Designing a minibinder for a DUF6848 protein

The target is a DUF6848 domain-containing protein from unclassified Bacillota.

Target sequence: MAEELKKDAGEKQQDVGQAQIEQWKARYGKVYALEGEELTVYCRKPGRAEMARFAKELQRDLYRASWNLLVACRLHPDVAVLQQISEEKPGVILSLAGELAELSGANTAFLSRAL

Starting binder sequence: SELAARFEDIKRRVREANRQLQRAEEEAEANPGNVSPEQALLLAELRFYIERMFVIIEAVDEADPDDTDRIERLLDKLDQLLENFRRLYEELMQ

Modelled complex:
């Protein structure tokens, strides 16, 4: 017997995401996808103010700094979805914030030399 | 396997990086007057790298061992984070 499948929207990820991505690109220029096994977070690059806040908060609370950066720069999914994920797998928030910070040069190391 | 040996080597390097950082953190805690604002930020950034690497190590531990493409990407990321940690640690020690 054929069962009604709730997976009829299995193709929606390809169709639903395309138009929205182009709208974000038109508004923000560059849009980034942070892709995980079960989650893709769409975001814009952190600006100067967000990175400055991140650096300040990082010295006090790694998790709060990460959460605030992610919420400020995310385009999708909704904060409520991210909040649910943070309760179940809080390490995901750290990983996402790390990738997000890299977009604004957080991984760029500099060496100083006396001249 | 080749990937399993690579992962064990990466875990050893992460543990060594964490030990290095723990010593620097202990020295700073013991001598707070000797810690510049720039050094305090570097210490926080280094700790962030370590915690991110622990998250990825857990992700490798939980991964389907047959999904070798995903495991390779995670190990590549760990290598990248270790190199970035090393560069930043050298800046701290200047």
């Amino acid at each position: 017997m054929a069962e009604e499948l709730k997976k009829d929207a299995g193709e929606k990820q390809q169709d639903v995401g395309q138009a929205q991505i182009e709208q974000w690109k038109a508004r923000y220029g560059k849009v980034y996808a942070l892709e995980g096994e079960e989650l893709t977070v769409y975001c814009r690059k952190p600006g100067r103010a967000e990175m400055a806040r991140f650096a300040k908060e990082l010295q006090r609370d790694l998790y709060r700094a990460s959460w605030n950066l992610l919420v400020a720069c995310r385009l999708h999914p909704d904060v409520a979805v991210l909040q649910q994920i943070s309760e179940e797998k809080p390490g995901v928030i750290l990983s996402l914030a790390g990738e997000l910070a890299e977009l604004s040069g957080a991984n760029t190391a500099f060496l100083s030399r006396a001249l | 396997s080749e990937l399993a040996a690579r992962f064990e080597d990466i875990k050893r390097r992460v543990r060594e990086a964490n030990r290095q950082l723990q010593r620097a953190e202990e020295e700073a805690e013991a001598n707070p007057g000797n810690v510049s604002p720039e050094q305090a930020l570097l210490l926080a950034e280094l700790r962030f790298y370590i915690e991110r690497m622990f998250v990825i190590i857990e992700a490798v531990d939980e991964a389907d061992p047959d999904d070798t493409d995903r495991i390779e990407r995670l190990l590549d990321k760990l290598d990248q984070l270790l190199e970035n940690f090393r560069r930043l640690y050298e800046e701290l020690m200047q």

Every structure and binding outcome here is a computed prediction, with no laboratory measurement behind it.

1. What do E45D, F48Y and E51S in helix 2, with Q80T in helix 3, do to the starting binder? Result: The variant is predicted to bind far worse than its parent, the best design so far. It has no reliable bound structure. The parent's Phe48 lies against target Phe54, Leu58, Leu62, Ala97 and Gly98, a nonpolar patch that may not welcome tyrosine's hydroxyl, though four simultaneous replacements leave the cause open.

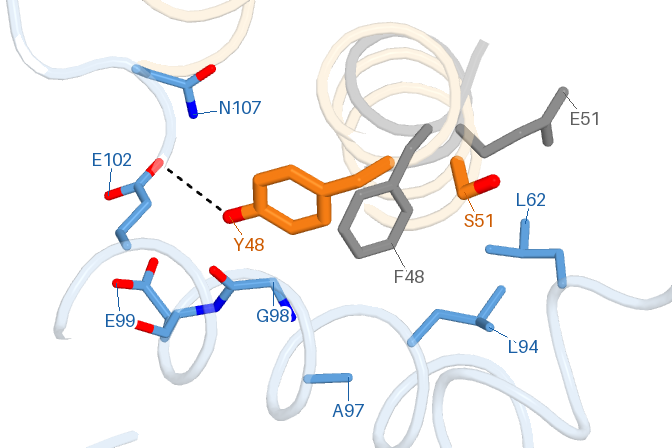
F48Y and E51S near target Leu62, Leu94, Ala97 and Gly98, with old side chains gray, new ones orange and target residues blue. These views use one predicted model apiece and draw its polar contacts as dashes; the description keeps to bonds found in a majority of the models.

2. How does the binder respond to R52S and K77R? Result: This pair is expected to reduce affinity sharply, and the binder cannot be placed with confidence. In the parent, Arg52 and Lys77 each form salt bridges with target Glu99 and Glu102. Arginine preserves the charge at 77, so the short, neutral Ser52 is the likelier problem.

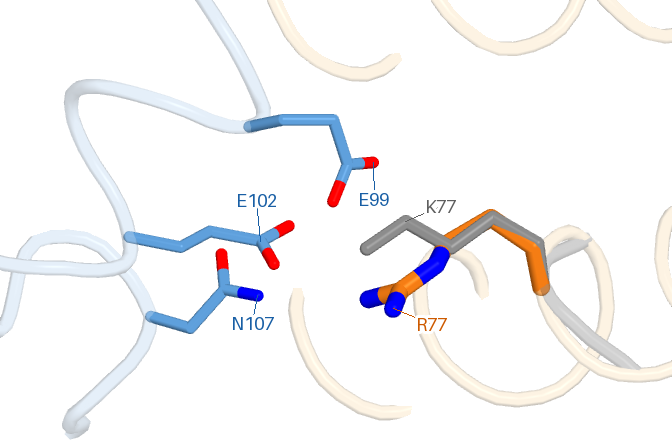
K77R beside target Glu99, Glu102 and Asn107, with the variant overlaid on the earlier design's pose.

3. What follows from Y49L in helix 2 and L88K in helix 3? Result: The variant is a better predicted binder and becomes the parent. Tyr49's hydrogen bonds to target Asn107 and the Ala106 backbone disappear, and Leu49 and Lys88 only graze Asn107. However, binder Phe48 gains contact with target Leu94, and binder Arg87 hydrogen-bonds to the Asn107 backbone. A small reseating of the binder may explain the gain.

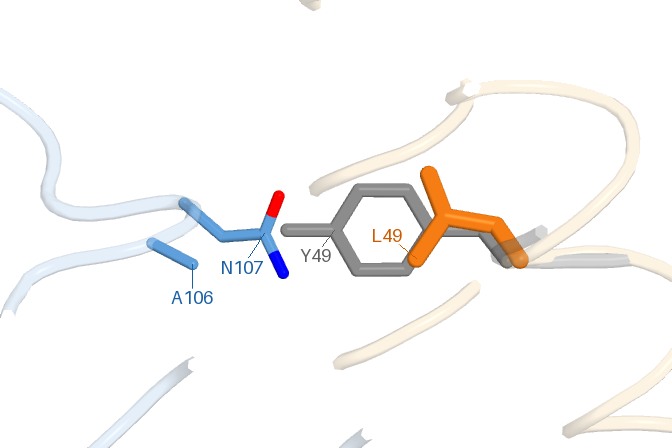
Y49L beside target Ala106 and Asn107.

4. What is the effect of E51D with R70N? Result: The variant is predicted to bind worse. Asp51 still meets target Leu62, while Asn70 trades arginine's salt bridge and packing with target Glu37 for a hydrogen bond. Binder Phe48 also loses target Leu94. Either loss of contact could contribute.

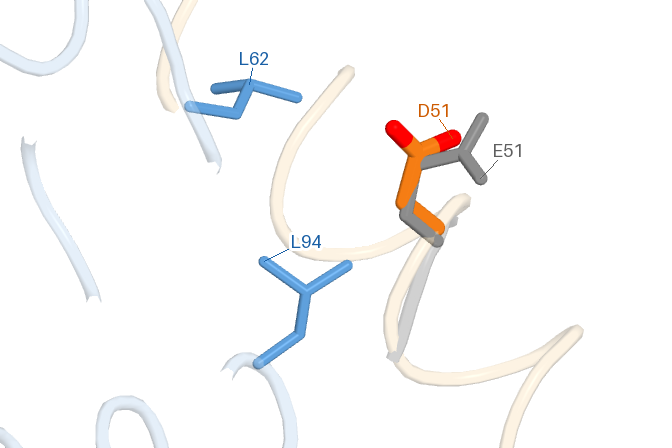
E51D near target Leu62 and Leu94.

5. What about R47Q with K77P? Result: Affinity is expected to fall steeply, and no trustworthy complex emerges. Binder Arg47 only brushes target Leu62, whereas Lys77 pairs with target Glu99 and Glu102. Proline removes that charge and tends to disrupt helices, making K77P the more plausible cause.

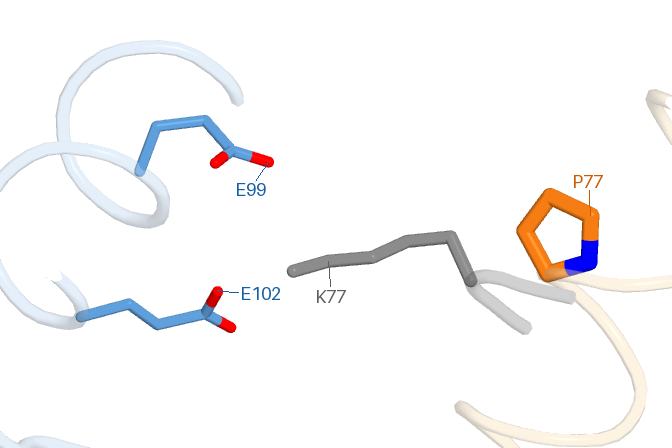
K77P facing target Glu99 and Glu102.

6. How do F48L, E51Y, R52T and R87L fare together? Result: They give a much poorer predicted binder, whose placement is uncertain. The replacements remove Phe48's ring from the target's nonpolar patch, Arg52's charge from beside target Glu99 and Glu102, and Arg87's means of hydrogen-bonding to the target Asn107 backbone. Their separate effects cannot be distinguished.

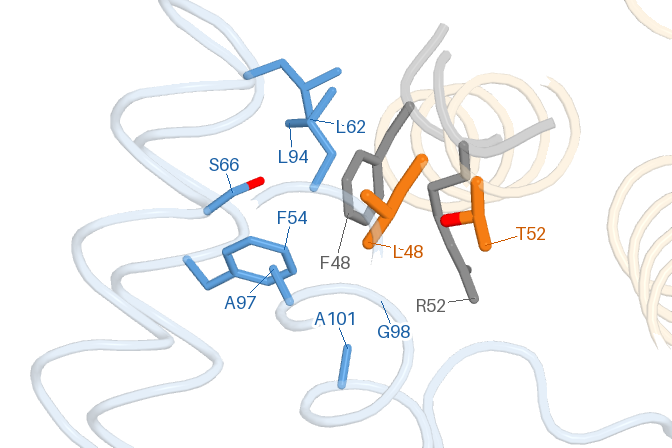
F48L and R52T near target Phe54, Leu62, Leu94 and Gly98.

7. What happens with A44M and V55H, both in helix 2? Result: The variant is predicted to bind much worse. Ala44 rests against target Leu58 and Gln59, but Met44 keeps only Gln59. His55, like valine, meets target Gly91. Elsewhere, binder Leu41 loses target Ala55, and Arg87 loses its hydrogen bond. The bulkier side chains may keep the helices from fitting closely.

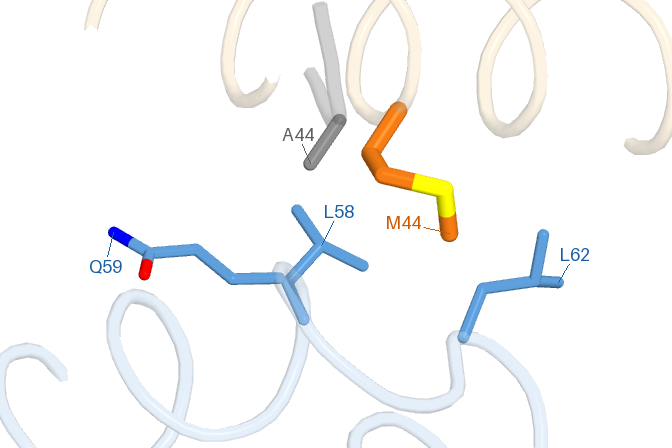
A44M beside target Leu58, Gln59 and Leu62.

8. What comes of pairing F48L with R52I? Result: A large drop in affinity is expected, and the model finds no dependable binding arrangement. Leucine is hydrophobic but offers the target's nonpolar patch less surface than Phe48 does, and isoleucine cannot form Arg52's salt bridges. Hydrophobicity alone seems insufficient for this pair of positions.

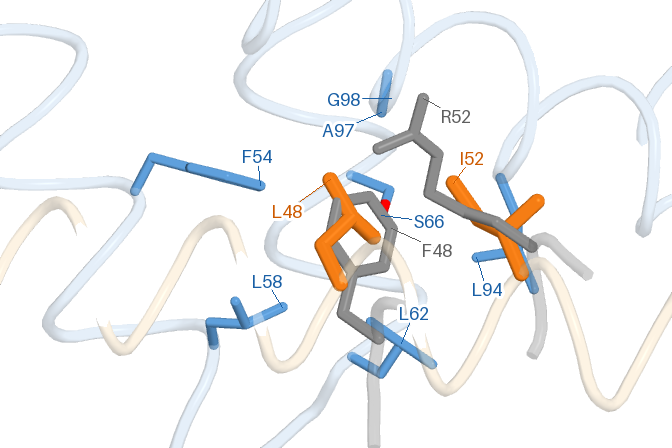
F48L and R52I near target Phe54, Leu58, Leu94 and Gly98.

9. What do F48V and R87V do? Result: The variant is a far poorer predicted binder, with no convincing docked structure. Valine is probably too short to span the target patch under Phe48. Its side chain also cannot reproduce Arg87's hydrogen bond to the target Asn107 backbone.

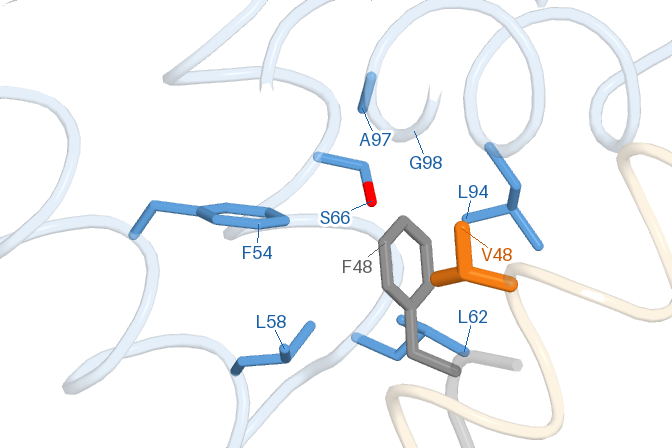
F48V near target Phe54, Leu58, Leu62 and Leu94.

10. How does R52V in helix 2 combine with L81R in helix 3? Result: The combination is expected to reduce affinity greatly. Arg81 takes over salt bridges to target Glu99 and Glu102 and hydrogen-bonds to the Gly98 backbone, while Val52 merely skims target Leu94. Binder Val55 gains contact with Leu94, but Phe48 loses it. Supplying the charge from a different helix apparently does not make up for Arg52.

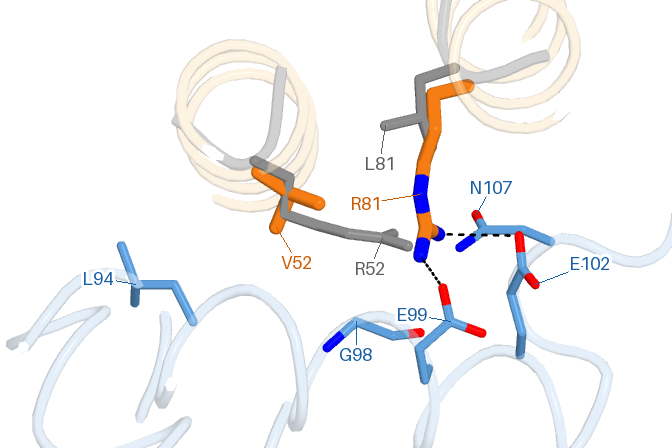
R52V and L81R near target Leu94, Gly98, Glu99 and Glu102.

11. What changes with F48M and V55A? Result: The variant is predicted to bind far worse. Met48 keeps target Phe54, Leu58 and Ala97 and adds Leu62, but gives up Leu94 and Gly98. Ala55 still touches target Gly91. A flexible chain may fill the patch less well than a flat ring.

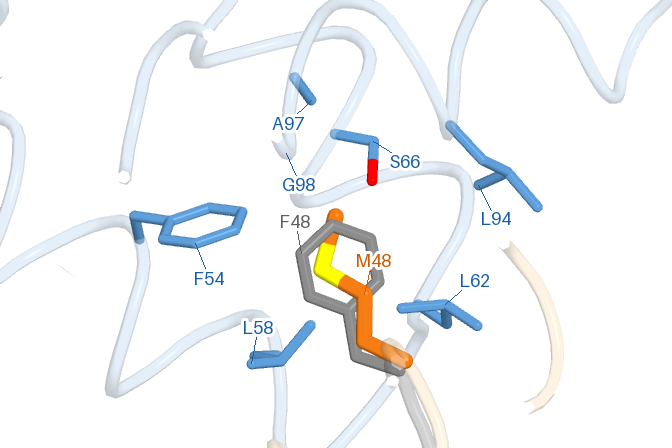
F48M near target Phe54, Leu58, Leu62, Leu94, Ala97 and Gly98.

12. What is the outcome of A40N and L46M in helix 2, with R70W and N84D in helix 3? Result: The set is expected to enhance affinity, and this variant becomes the parent. Trp70 gives up the salt bridge with target Glu37 but lies against both Gly36 and Glu37, so broad coverage of this loop may substitute for charge pairing. Binder Gln80 and Lys88 gain hydrogen bonds to target Glu102 and Asn107, respectively. Asp84 retains contact with Asn107 but brings a like charge near Glu102, while Asn40 and Met46 make little or no target contact. No single replacement can be credited.

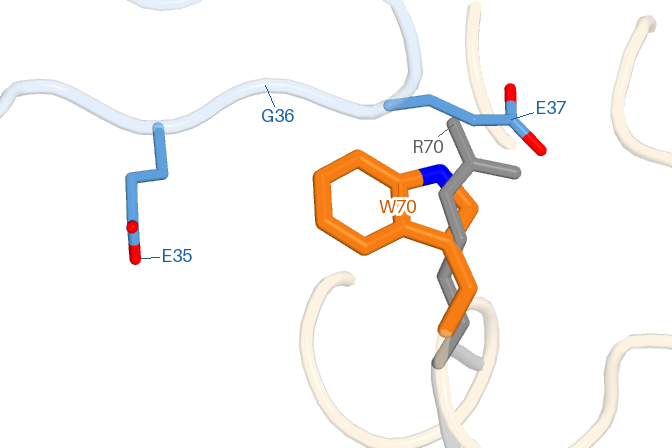
R70W beside target Glu35, Gly36 and Glu37.

13. How does the binder fare with L41V and F48V? Result: It is predicted to bind much worse. Leu41 contacts target Ala55 and Gln59, whereas Val41 hardly reaches Gln59. Val48 meets only target Leu58 and Leu62, losing Phe54, Leu94, Ala97 and Gly98. Both shorter side chains probably leave gaps.

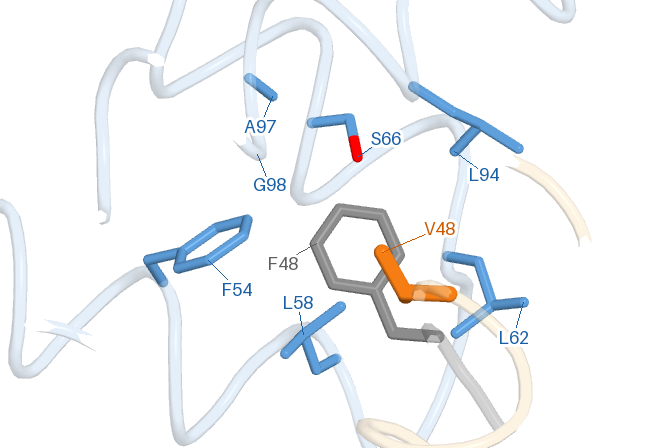
F48V among target Phe54, Leu58, Leu62, Leu94, Ala97 and Gly98.

14. What do A44V, D67N, W70Y and Q80H produce? Result: The variant is a poorer predicted binder. Val44 keeps alanine's contacts, and Asn67, in a binder loop, swaps a like-charge encounter with target Glu37 for a hydrogen bond. However, Tyr70 loses target Gly36, and His80 loses the bond to target Glu102. Binder Leu41 also parts from target Ala55, and Asp84 and Arg87 lose interactions with target Asn107. These losses seem to outweigh the gains, which include a salt bridge from binder Glu62 to target Lys89 and Phe48's contact with target Leu62.

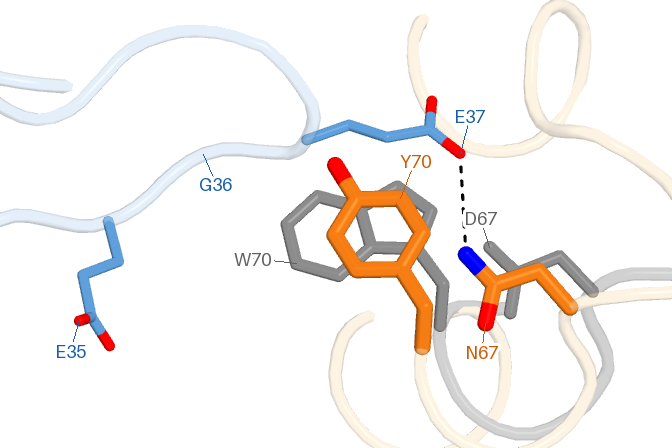
W70Y and D67N beside target Glu35, Gly36 and Glu37.

15. What happens with L41P, F48K, K77R and K88M? Result: Affinity is expected to drop heavily, and the bound structure is unreliable. Pro41 may distort helix 2, Lys48 would put a charge into the target's nonpolar patch, and Met88 cannot keep lysine's hydrogen bond to target Asn107. The conservative K77R cannot be judged in this company.

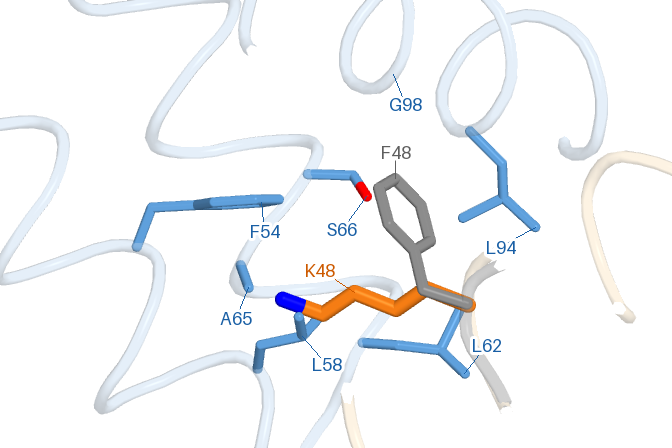
F48K near target Phe54, Leu58, Leu62 and Leu94, with the variant overlaid on the earlier design's pose.

16. What is the effect of R52A with V55A? Result: The variant is predicted to bind far worse, and its position on the target is unresolved. Ala52 lacks the reach and charge with which arginine covers target Gly98 and pairs with Glu99 and Glu102. Ala55 offers less bulk against target Gly91.

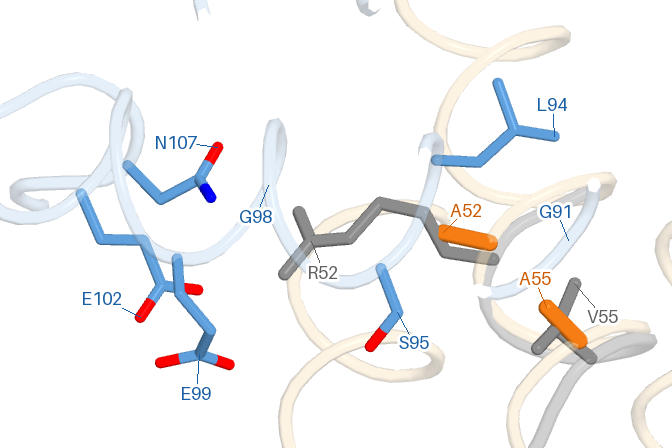
R52A and V55A near target Gly91, Gly98, Glu99 and Glu102.

17. What follows from F48P, E51M, V55M and L81I? Result: These make a much poorer predicted binder, for which no credible complex is found. Binder Glu51 and Leu81 have only marginal target contacts, and Met55 adds bulk opposite target Gly91. Pro48 is the leading suspect, since it removes the ring and may kink helix 2.

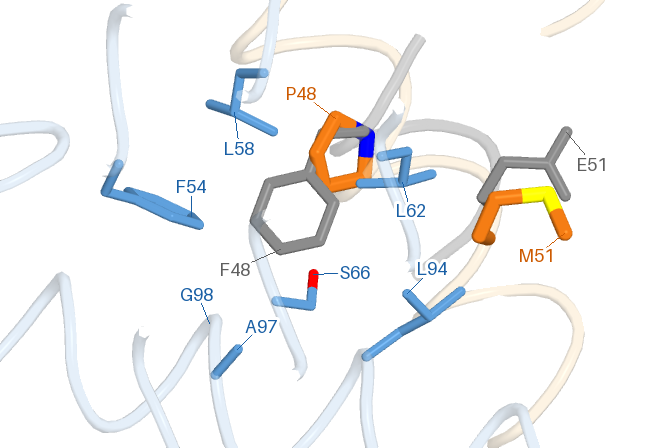
F48P and E51M near target Phe54, Leu58, Leu62 and Leu94.

18. How do V55A and D61N affect the binder? Result: Predicted affinity is essentially unchanged, and the parent stays. Ala55 maintains contact with target Gly91, residue 61 has no lasting target contact in either form, and binder Glu62 gains a salt bridge to target Lys89. Alanine's apparent tolerance here suggests that F48M and R52A drive the losses in variants 11 and 16.

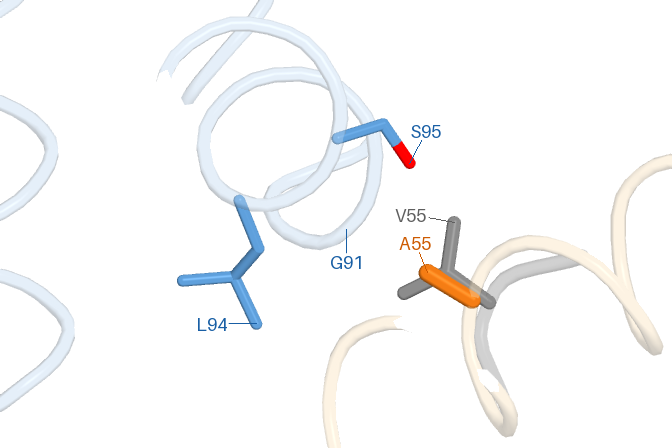
V55A beside target Gly91, Leu94 and Ser95.

The best design overall is variant 12, which carries A40N, L46M, Y49L, R70W, N84D and L88K. It is predicted to bind better than the starting binder, and its interface is modelled with confidence.

Final binder sequence: SELAARFEDIKRRVREANRQLQRAEEEAEANPGNVSPEQNLLLAEMRFLIERMFVIIEAVDEADPDDTDWIERLLDKLDQLLEDFRRKYEELMQ

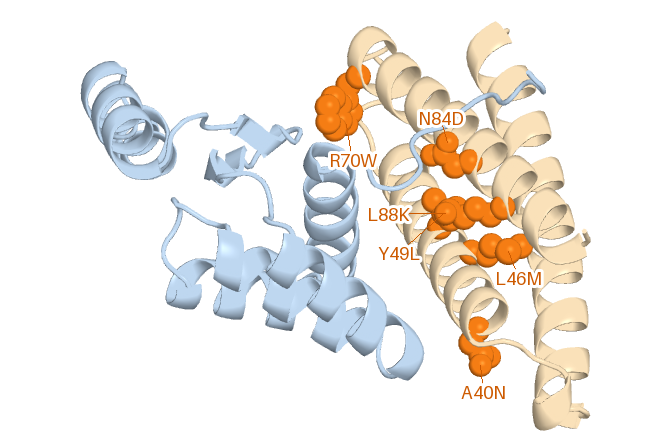
The final complex, with the target pale blue, the binder pale orange and side chains that differ from the start as orange spheres.

For this target, the predictions favor phenylalanine at binder position 48, against target Phe54, Leu58, Leu94, Ala97 and Gly98, and positively charged Arg52 and Lys77 opposite target Glu99 and Glu102. Every variant altering one of these three has much lower predicted affinity, although each also carries other replacements.

Around that core, the predictions favor leucine's reach at binder position 41 and small nonpolar side chains at 44 and 55. The best design also lays a broad tryptophan at 70 over the target's Gly36–Glu37 loop, and uses hydrogen bonds from binder Gln80 to target Glu102 and from binder Arg87 and Lys88 to target Asn107. The models argue against smaller or polar side chains at 48, neutral ones at 52, added bulk at 44 and 55 together, and proline in the contacting helices.